# Fitting a minibinder to a DUF1934 domain

The site on this DUF1934 domain-containing protein, from the Cyanobacteriota/Melainabacteria group, is built largely of strands that mix hydrophobic side chains with polar and charged ones. A binder must cover the former without leaving the latter short of partners. Here a 67-residue, three-helix minibinder is mutated in steps, each applied to the running best. All structures, and all verdicts on binding, are computed rather than measured.

Target: MDPVSDLKKLKRSVYIDVCHTQSLNGMDPVEIEEDVEGALYQVDPQTYILAFDSDLNGRKVTTTVKVGQDTVSLVKIGDVHSRQTFAVDQWLASQFFYGGGSIVCRNFTKKLDYVLTPDGGLIEVLYELWSGDTHLGYFNLELFIR

Starting binder: QNAAYKFAAYLKRMEGLPTEEQILVILEMDAEDAEDAEDVDDPDDPDPPELYLIYKFIYAQLGLEFQ

In silico complex, binder last:
């Protein structure tokens, strides 16, 4: 099997509505919405990759989301960088990079739901972040793919 | 360790939508990340950064400045 060639055959251009919500302890809640174009790839019957470019207040970021096997992986590359993996009721890593430095947090996913076909659908992840044993807050990511 | 090296290579190469080869690297990073997450609280790890720095990094991911 040639996974690179297979990805080219399964690519679909999509529009994506993104909603980021975060409620960090001691801070006002934040909500950021995006409406962007991207690409949706089906890498096997139960696994999808979604990729899109964002402009977040002048910061240009490419986001790649892998969805399948009850797992969501989220990678941001560009003017900021991050790498996160989510699965319900599991402690996993969230890495954030900025200005040449990096931090690692623990995440704990409370809700992970998705309904996807080659034509699009919905991804939703609700999770907590922790620094060691210190609870940081709650986060929600919603992606509508059409 | 191995995942961090692959991620740093992404940081140096990315300027737009990922290529198919970059997607394959991301697919492989997921397997390594799942294993590494169980060791986040290893006592040999450096102390966690100050909360201010953590919030600054988190806000930056959304294009915001933490004050």
């Amino acid at each position: 099997m040639d996974p690179v060639s297979d990805l080219k055959k399964l690519k679909r251009s999509v529009y994506i509505d993104v909603c980021h919500t975060q409620s960090l302890n001691g801070m006002d809640p934040v909500e950021i919405e995006e409406d962007v174009e991207g690409a949706l790839y089906q890498v096997d019957p139960q696994t999808y990759i979604l990729a899109f470019d964002s402009d977040l207040n002048g910061r240009k970021v490419t986001t790649t989301v892998k969805v399948g096997q009850d797992t969501v992986s989220l990678v941001k590359i560009g003017d900021v960088h991050s790498r996160q993996t989510f699965a319900v009721d599991q402690w996993l890593a969230s890495q954030f990079f900025y200005g040449g430095g990096s931090i690692v947090c623990r995440n704990f996913t409370k809700k992970l739901d998705y309904v996807l076909t080659p034509d699009g659908g919905l991804i939703e992840v609700l999770y907590e972040l922790w620094s060691g044993d210190t609870h940081l807050g709650y986060f929600n990511l919603e992606l509508f793919i059409r | 360790q191995n995942a961090a090296y692959k991620f740093a290579a992404y940081l140096k190469r990315m300027e737009g939508l990922p290529t198919e080869e970059q997607i394959l690297v991301i697919l492989e990073m997921d397997a390594e990340d799942a294993e590494d997450a169980e060791d986040v609280d290893d006592p040999d790890d450096p102390d966690p950064p100050e909360l201010y720095l953590i919030y600054k990094f988190i806000y930056a991911q959304l294009g915001l400045e933490f004050q």

## Helix 3 and the preceding loop

Step 1 is P43V/E50Y/L62W. Binder Leu62 rests against target His20, Gln22 and Ile32, while Pro43 and Glu50 have no lasting partners. These mutations are predicted to strengthen binding and are carried forward. Trp62 hydrogen-bonds to target His20 and also reaches Val18, Lys76 and Leu141, Tyr50 meets target Ile103, and Val43 grazes target Gly132. The added aromatic surface plausibly helps.

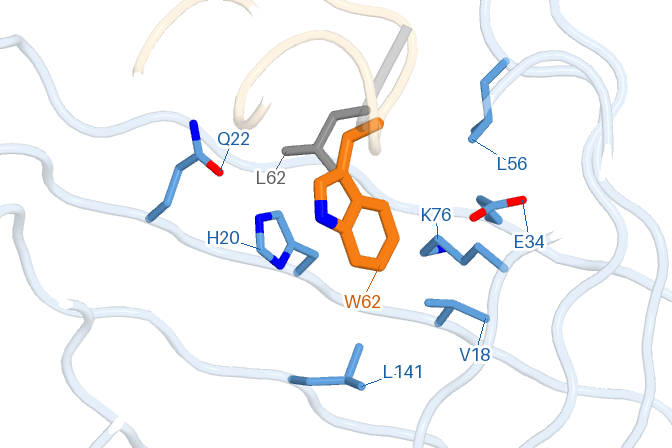
L62W near target Val18, His20, Lys76 and Leu141, with the old side chain gray, the new one orange and target residues blue. Here and below, any dashes link polar atoms that lie close in one sampled model; the text follows the consensus of the predictions, so the two can differ.

Step 2 is A34N/Y50H/I58W. Binder Ala34 is free, Tyr50 touches target Ile103, and Ile58 sits against target Phe96, Leu129 and Phe139. This variant is predicted to bind far worse. No reliable complex emerges, so crowding by Trp58 is only a guess.

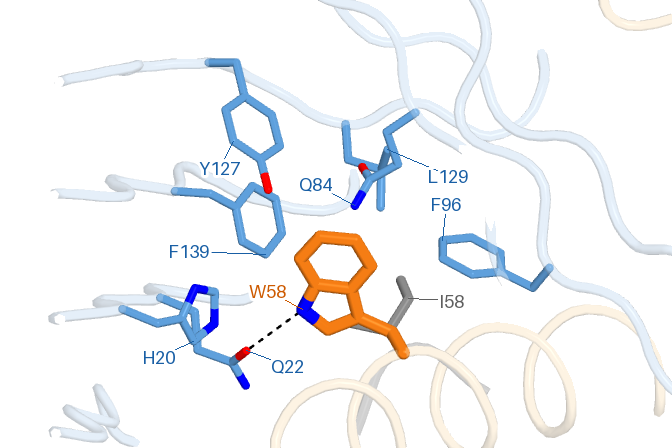
I58W near target Phe96, Leu129 and Phe139.

## Helices 1 and 2

Step 3 is A4N/L24A. Binder Ala4 has no regular partner, and Leu24 only brushes target Pro3. The result is a large predicted improvement, giving a new running best. Asn4 lightly touches target Gln95, and Ala24 target Val4 and Leu7. The binder shifts, bringing its Phe7 against target Arg83 and Phe97 and its Leu11 against target His81. This reseating may matter more than either new side chain's own contacts.

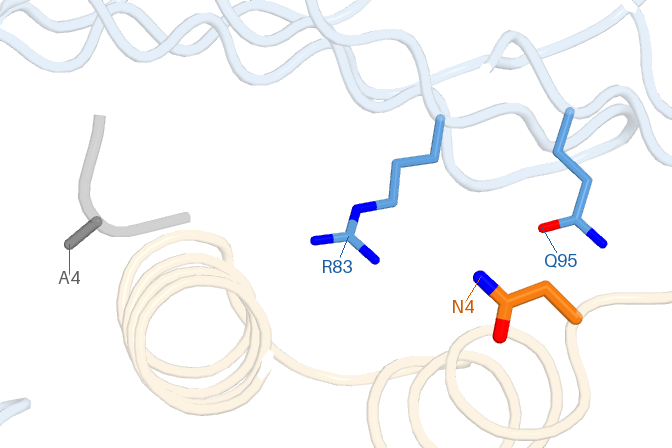
A4N near target Arg83 and Gln95, with the old binder superimposed on the new pose.

Step 4 is N2M/E20W/D30Y. Binder Asn2 is free, Glu20 pairs with target Lys11 and hydrogen-bonds to Tyr41, and Asp30 pairs with target Lys66 and Arg83. The mutations greatly weaken predicted binding. Met2 finds no partner, and both new rings touch the target, but their packing probably cannot replace the lost salt bridges.

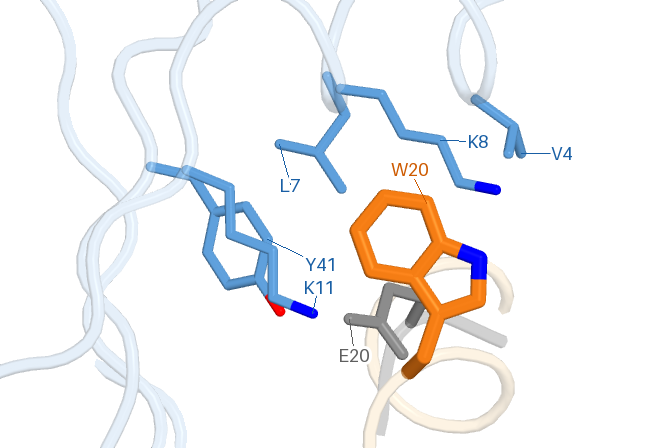
E20W near target Leu7, Lys8, Lys11 and Tyr41.

Step 5 is L11F/A24I/L51P. Binder Leu11 contacts target Ile77 and His81, Ala24 grazes target Val4 and Leu7, and Leu51 grazes target Leu136. The variant is expected to bind much more weakly. Phe11 loses target His81, Ile24 restores bulk beside the target's helix, and Pro51, though touching target Leu136, may distort helix 3.

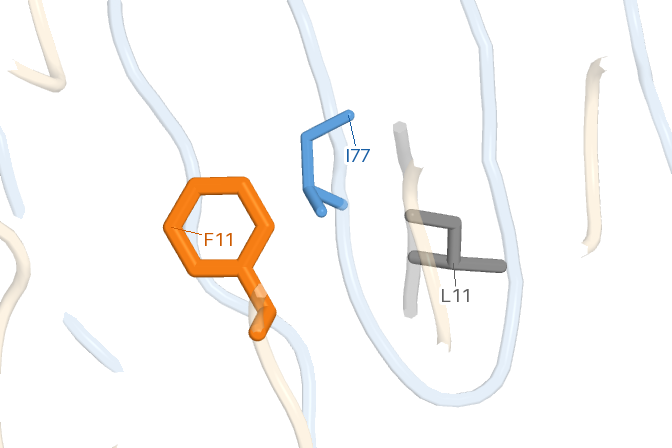
L11F near target Ile77, with the old binder superimposed on the new pose.

## Around helix 3 and the loops

Step 6 is N4A/V43P/W62L, restoring three starting residues. Binder Asn4 and Val43 touch the target lightly, whereas Trp62 lies against target Val18, His20, Ile32 and Leu141. Predicted binding declines steeply, and the complex cannot be placed reliably. Losing the extensive tryptophan contact is a likely, though unisolated, cause.

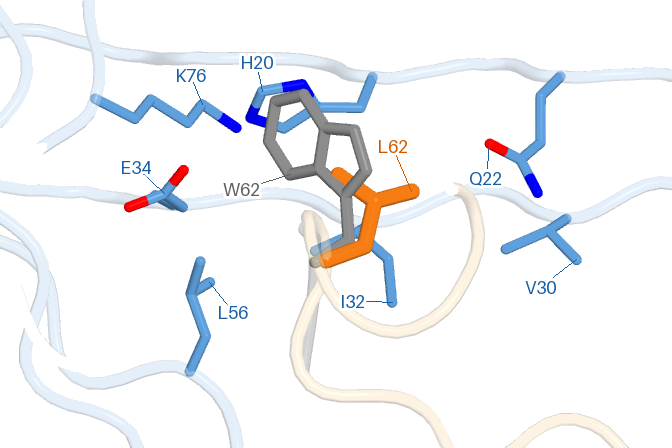
W62L near target His20, Ile32 and Lys76.

Step 7 is M29Y/D39L/A60D. Binder Met29 leans on target Arg83, Asp39 is free, and Ala60 touches target Tyr98 and hydrogen-bonds through its backbone to Arg59. The mutations sharply weaken modelled binding. Tyr29 hydrogen-bonds to target Arg83 and Asp60 pairs with target Arg59, but the binder shifts and its Glu20 loses target Lys11. The new bonds may come at the expense of the overall fit.

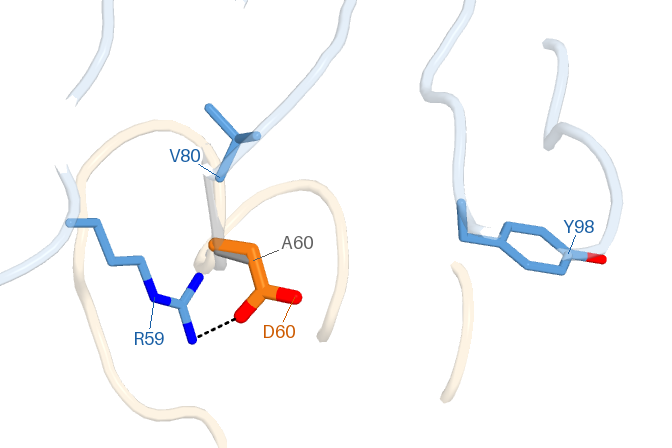
A60D near target Arg59 and Tyr98.

Step 8 is M14V/Q22F/F66Y. Binder Met14 contacts target Ile77, Gln22 brushes target Thr62 and Ile77, and Phe66 contacts target Met27. This variant is predicted to bind worse. The replacements keep those partners and Phe22 adds target Thr64, which binder Ile26 loses. The ring may simply displace its neighbor.

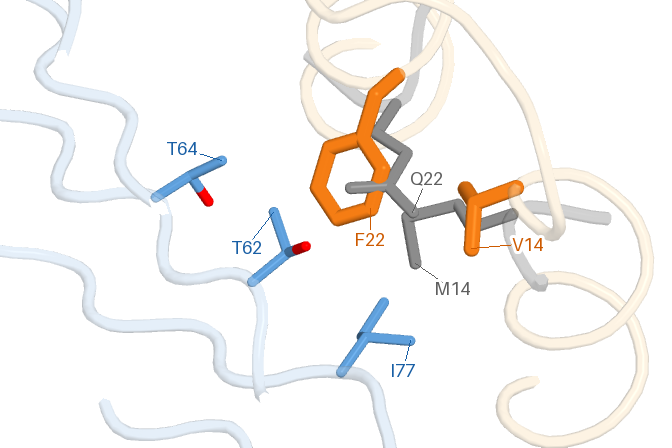
Q22F and M14V near target Thr62, Thr64 and Ile77.

Step 9 is A3H/W62H/L64Q. Binder Ala3 grazes target Gln95, Trp62 occupies the patch around target His20, and Leu64 covers target Val30 and Ile32. A large decline in binding is computed. His62 keeps the hydrogen bond to target His20 but loses Val18, Ile32 and Leu141, while Gln64 sets an amide against nonpolar side chains. The hydrogen bond alone appears insufficient.

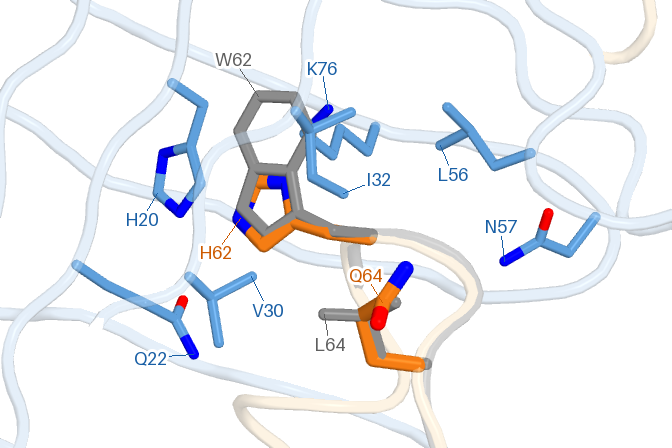
W62H and L64Q near target His20, Val30 and Ile32.

Step 10 is A3Y/A60E. Binder Ala3 lies by target Gln95, and Ala60 by target Arg59 and Tyr98. The pair leaves predicted binding essentially unchanged. Tyr3 skims target Ser102 and Val104, and Glu60 pairs with target Arg59, while binder Phe57 loses target Phe96 and Phe97. As in step 7, this salt bridge brings no evident net gain.

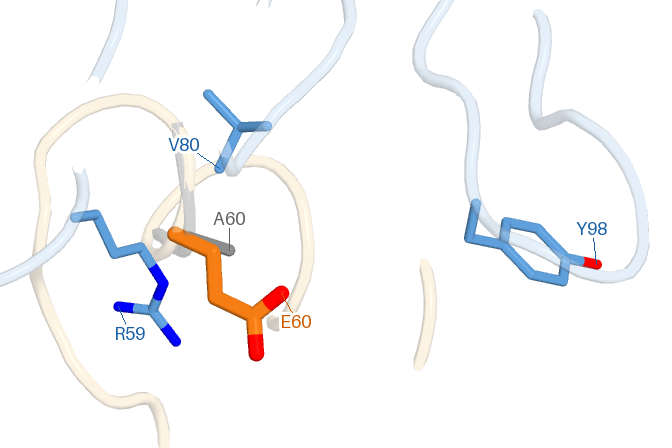
A60E near target Arg59 and Tyr98.

Step 11 is D41M/F57Y. Binder Asp41 is free, and Phe57 nestles among target Phe96, Phe97, Tyr98 and Gly101 to Ile103. The variant is expected to bind far worse. Met41 reaches target Trp91 and Arg106, and Tyr57 adds a hydrogen bond to the backbone of target Tyr98. These local gains do not explain the result, though binder Glu20 loses its bonds to target Lys11 and Tyr41.

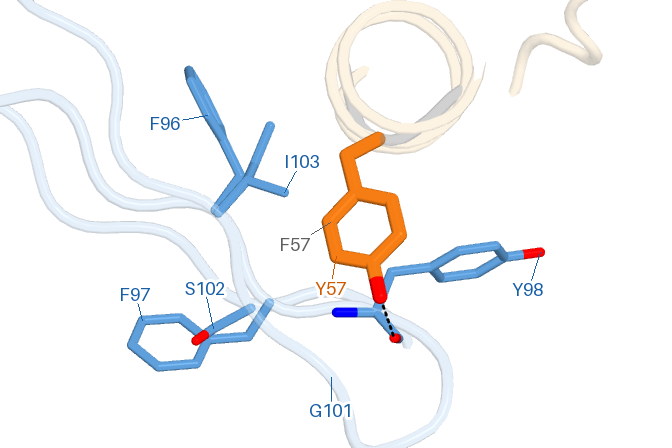
F57Y near target Phe96, Phe97, Tyr98 and Ile103.

## The helices against the target's strands

Step 12 is F7R/I26Y. Binder Phe7 lies among target Val75, Ser82, Arg83, Gln95 and Phe97, and Ile26 contacts target Thr64 and Val75. Predicted binding falls steeply. Arg7 holds no partner, and Tyr26 loses target Val75. A positive charge probably suits neither this hydrophobic surface nor the nearby target Arg83.

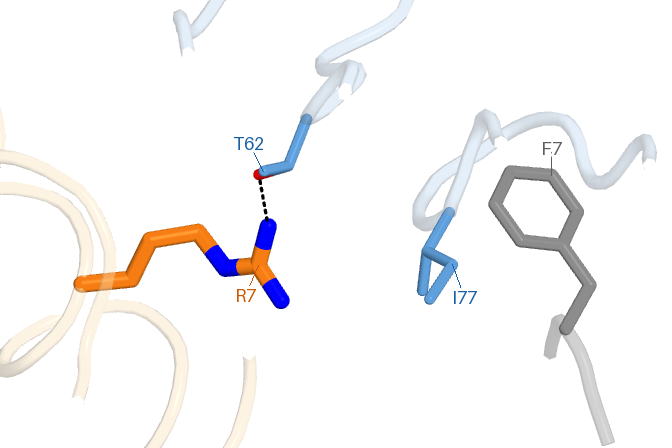
F7R with target Thr62 and Ile77, the old binder superimposed on the new pose.

Step 13 is N2Q/D41E, at binder loop positions without lasting target contacts. The mutations leave modelled binding about the same. Both longer side chains remain unengaged and preserve the original chemistry, which probably explains the tolerance.

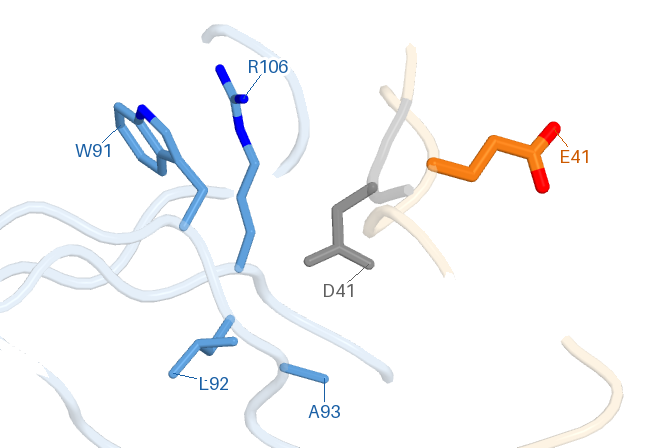
D41E near target Trp91 and Arg106.

Step 14 is F7L/E21K. Binder Phe7 occupies the patch between target Val75 and Phe97, and Glu21 touches target Val4. This variant is predicted to bind about equally well and is not retained. Leu7 keeps target Arg83, Gln95 and Phe97, and Lys21 grazes target Val4. Together with step 12, this suggests that position 7 needs hydrophobicity more than a ring.

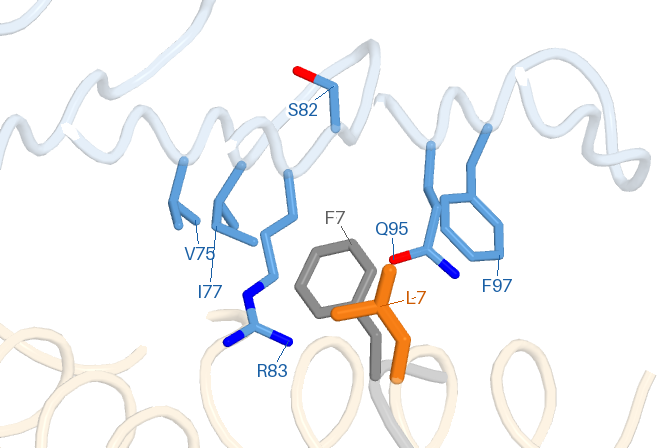
F7L near target Val75, Arg83, Gln95 and Phe97.

Step 15 is L11K/E20D/D33N. Binder Leu11 contacts target Ile77 and His81, Glu20 runs along target Leu7 and Lys8 to Lys11 and Tyr41, and Asp33 pairs with target Arg83. The prediction is a large decline in binding. Lys11 of the binder loses target Ile77, Asp20 keeps its polar bonds but loses target Leu7 and Lys8, and Asn33 gives up the salt bridge. Both side-chain length and charge may matter.

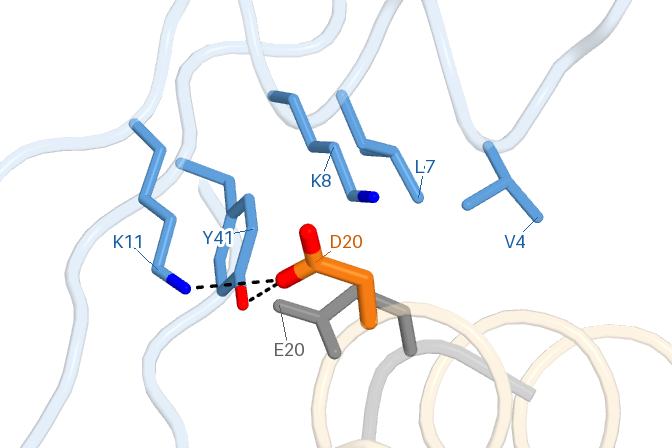
E20D near target Leu7, Lys8, Lys11 and Tyr41.

Step 16 is D30H/L53N. Binder Asp30 bridges target Lys66 and Arg83, and Leu53 touches target Ile103. The mutations greatly weaken predicted binding. His30 lies broadly across the strands, hydrogen-bonding to target Thr64 and Ser73, while Asn53 only skims target Ile103. As with binder Tyr30, the added contact seems a poor substitute for a negative charge.

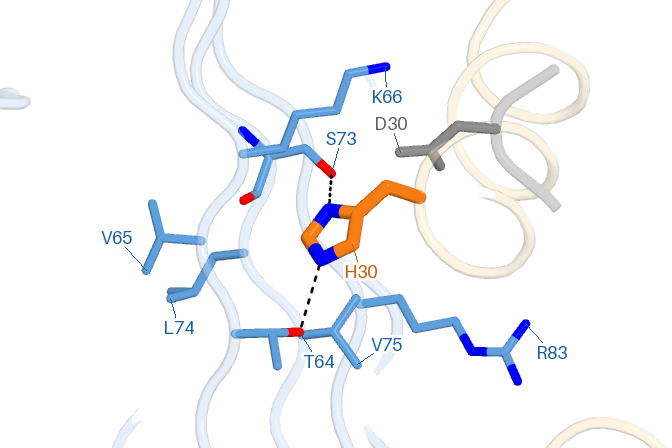
D30H near target Thr64, Lys66, Ser73 and Arg83.

Step 17 is N4H/E21D/Q22N. Binder Asn4 brushes target Gln95, Glu21 touches target Val4, and Gln22 brushes target Thr62 and Ile77. The variant is expected to bind worse. His4 reaches target Val104, but Asp21 loosens its contact and Asn22 loses both partners, perhaps because they are too short.

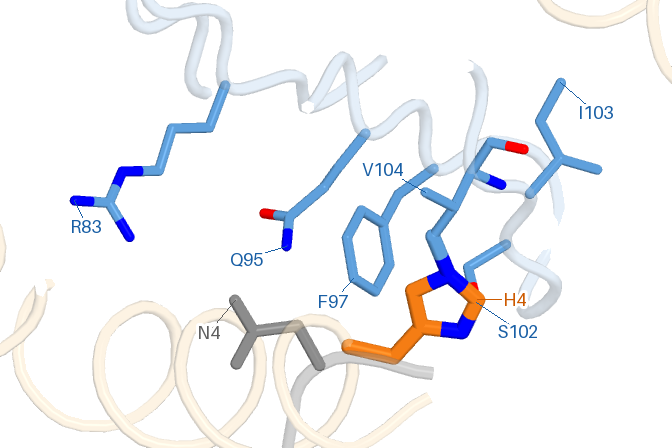
N4H near target Gln95, Phe97 and Val104.

Step 18 is L11A/Q61N. Binder Leu11 contacts target Ile77 and His81, while Gln61 touches target Val80 and Phe96 and hydrogen-bonds to Ser82 and the His81 backbone. Predicted binding improves, and the mutations are kept. Ala11 retains target His81, and Asn61 keeps target Ser82 and Phe96 while adding Lys76. Binder Phe7, Gln22 and Ile54 also gain contact, suggesting that smaller side chains let the helices settle closer.

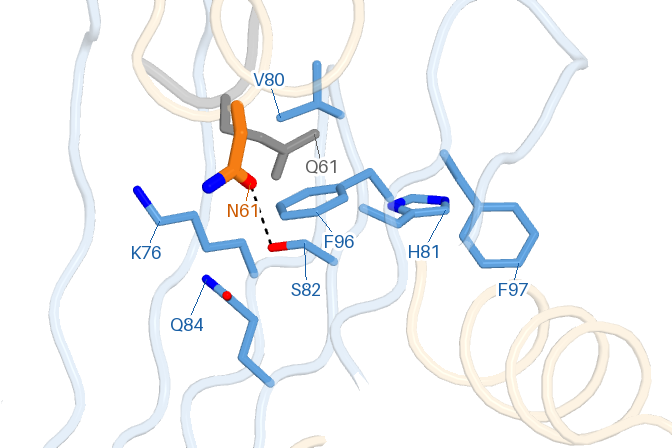
Q61N near target Lys76, His81, Ser82 and Phe96.

## The interface as a whole

The best design, A4N/L11A/L24A/P43V/E50Y/Q61N/L62W, has a confidently modelled interface and is predicted to bind far better than the start.

Final binder: QNANYKFAAYAKRMEGLPTEEQIAVILEMDAEDAEDAEDVDDVDDPDPPYLYLIYKFIYANWGLEFQ

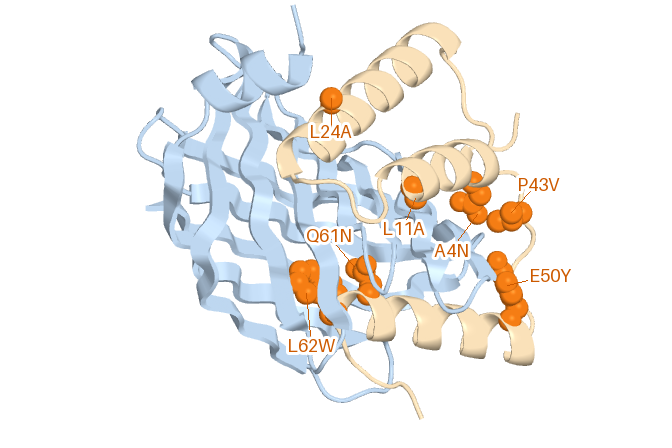
The final complex, with the target pale blue, the binder pale orange and side chains that differ from the start as orange spheres.

Because every step combines mutations, single-position preferences remain inferences. The predictions favor a hydrophobic helix 3, with binder Phe57 and Ile58 around target Phe96, Trp62 beside target His20, and Leu64 over target Val30 and Ile32. Binder position 7 suits phenylalanine or leucine against target Phe97.

On helix 2, they favor acids: binder Glu20 for target Lys11 and Tyr41, and Asp30 and Asp33 for the basic patch of target Lys66 and Arg83. Elsewhere they favor compact binder residues, with alanine at 11 and 24 and asparagine at 4 and 61.

They argue against trading these acids for rings, putting charged or polar groups on the hydrophobic patches, and adding bulk at binder positions 11, 24 or 58. An extra contact appears useful only if the rest of the interface stays in place.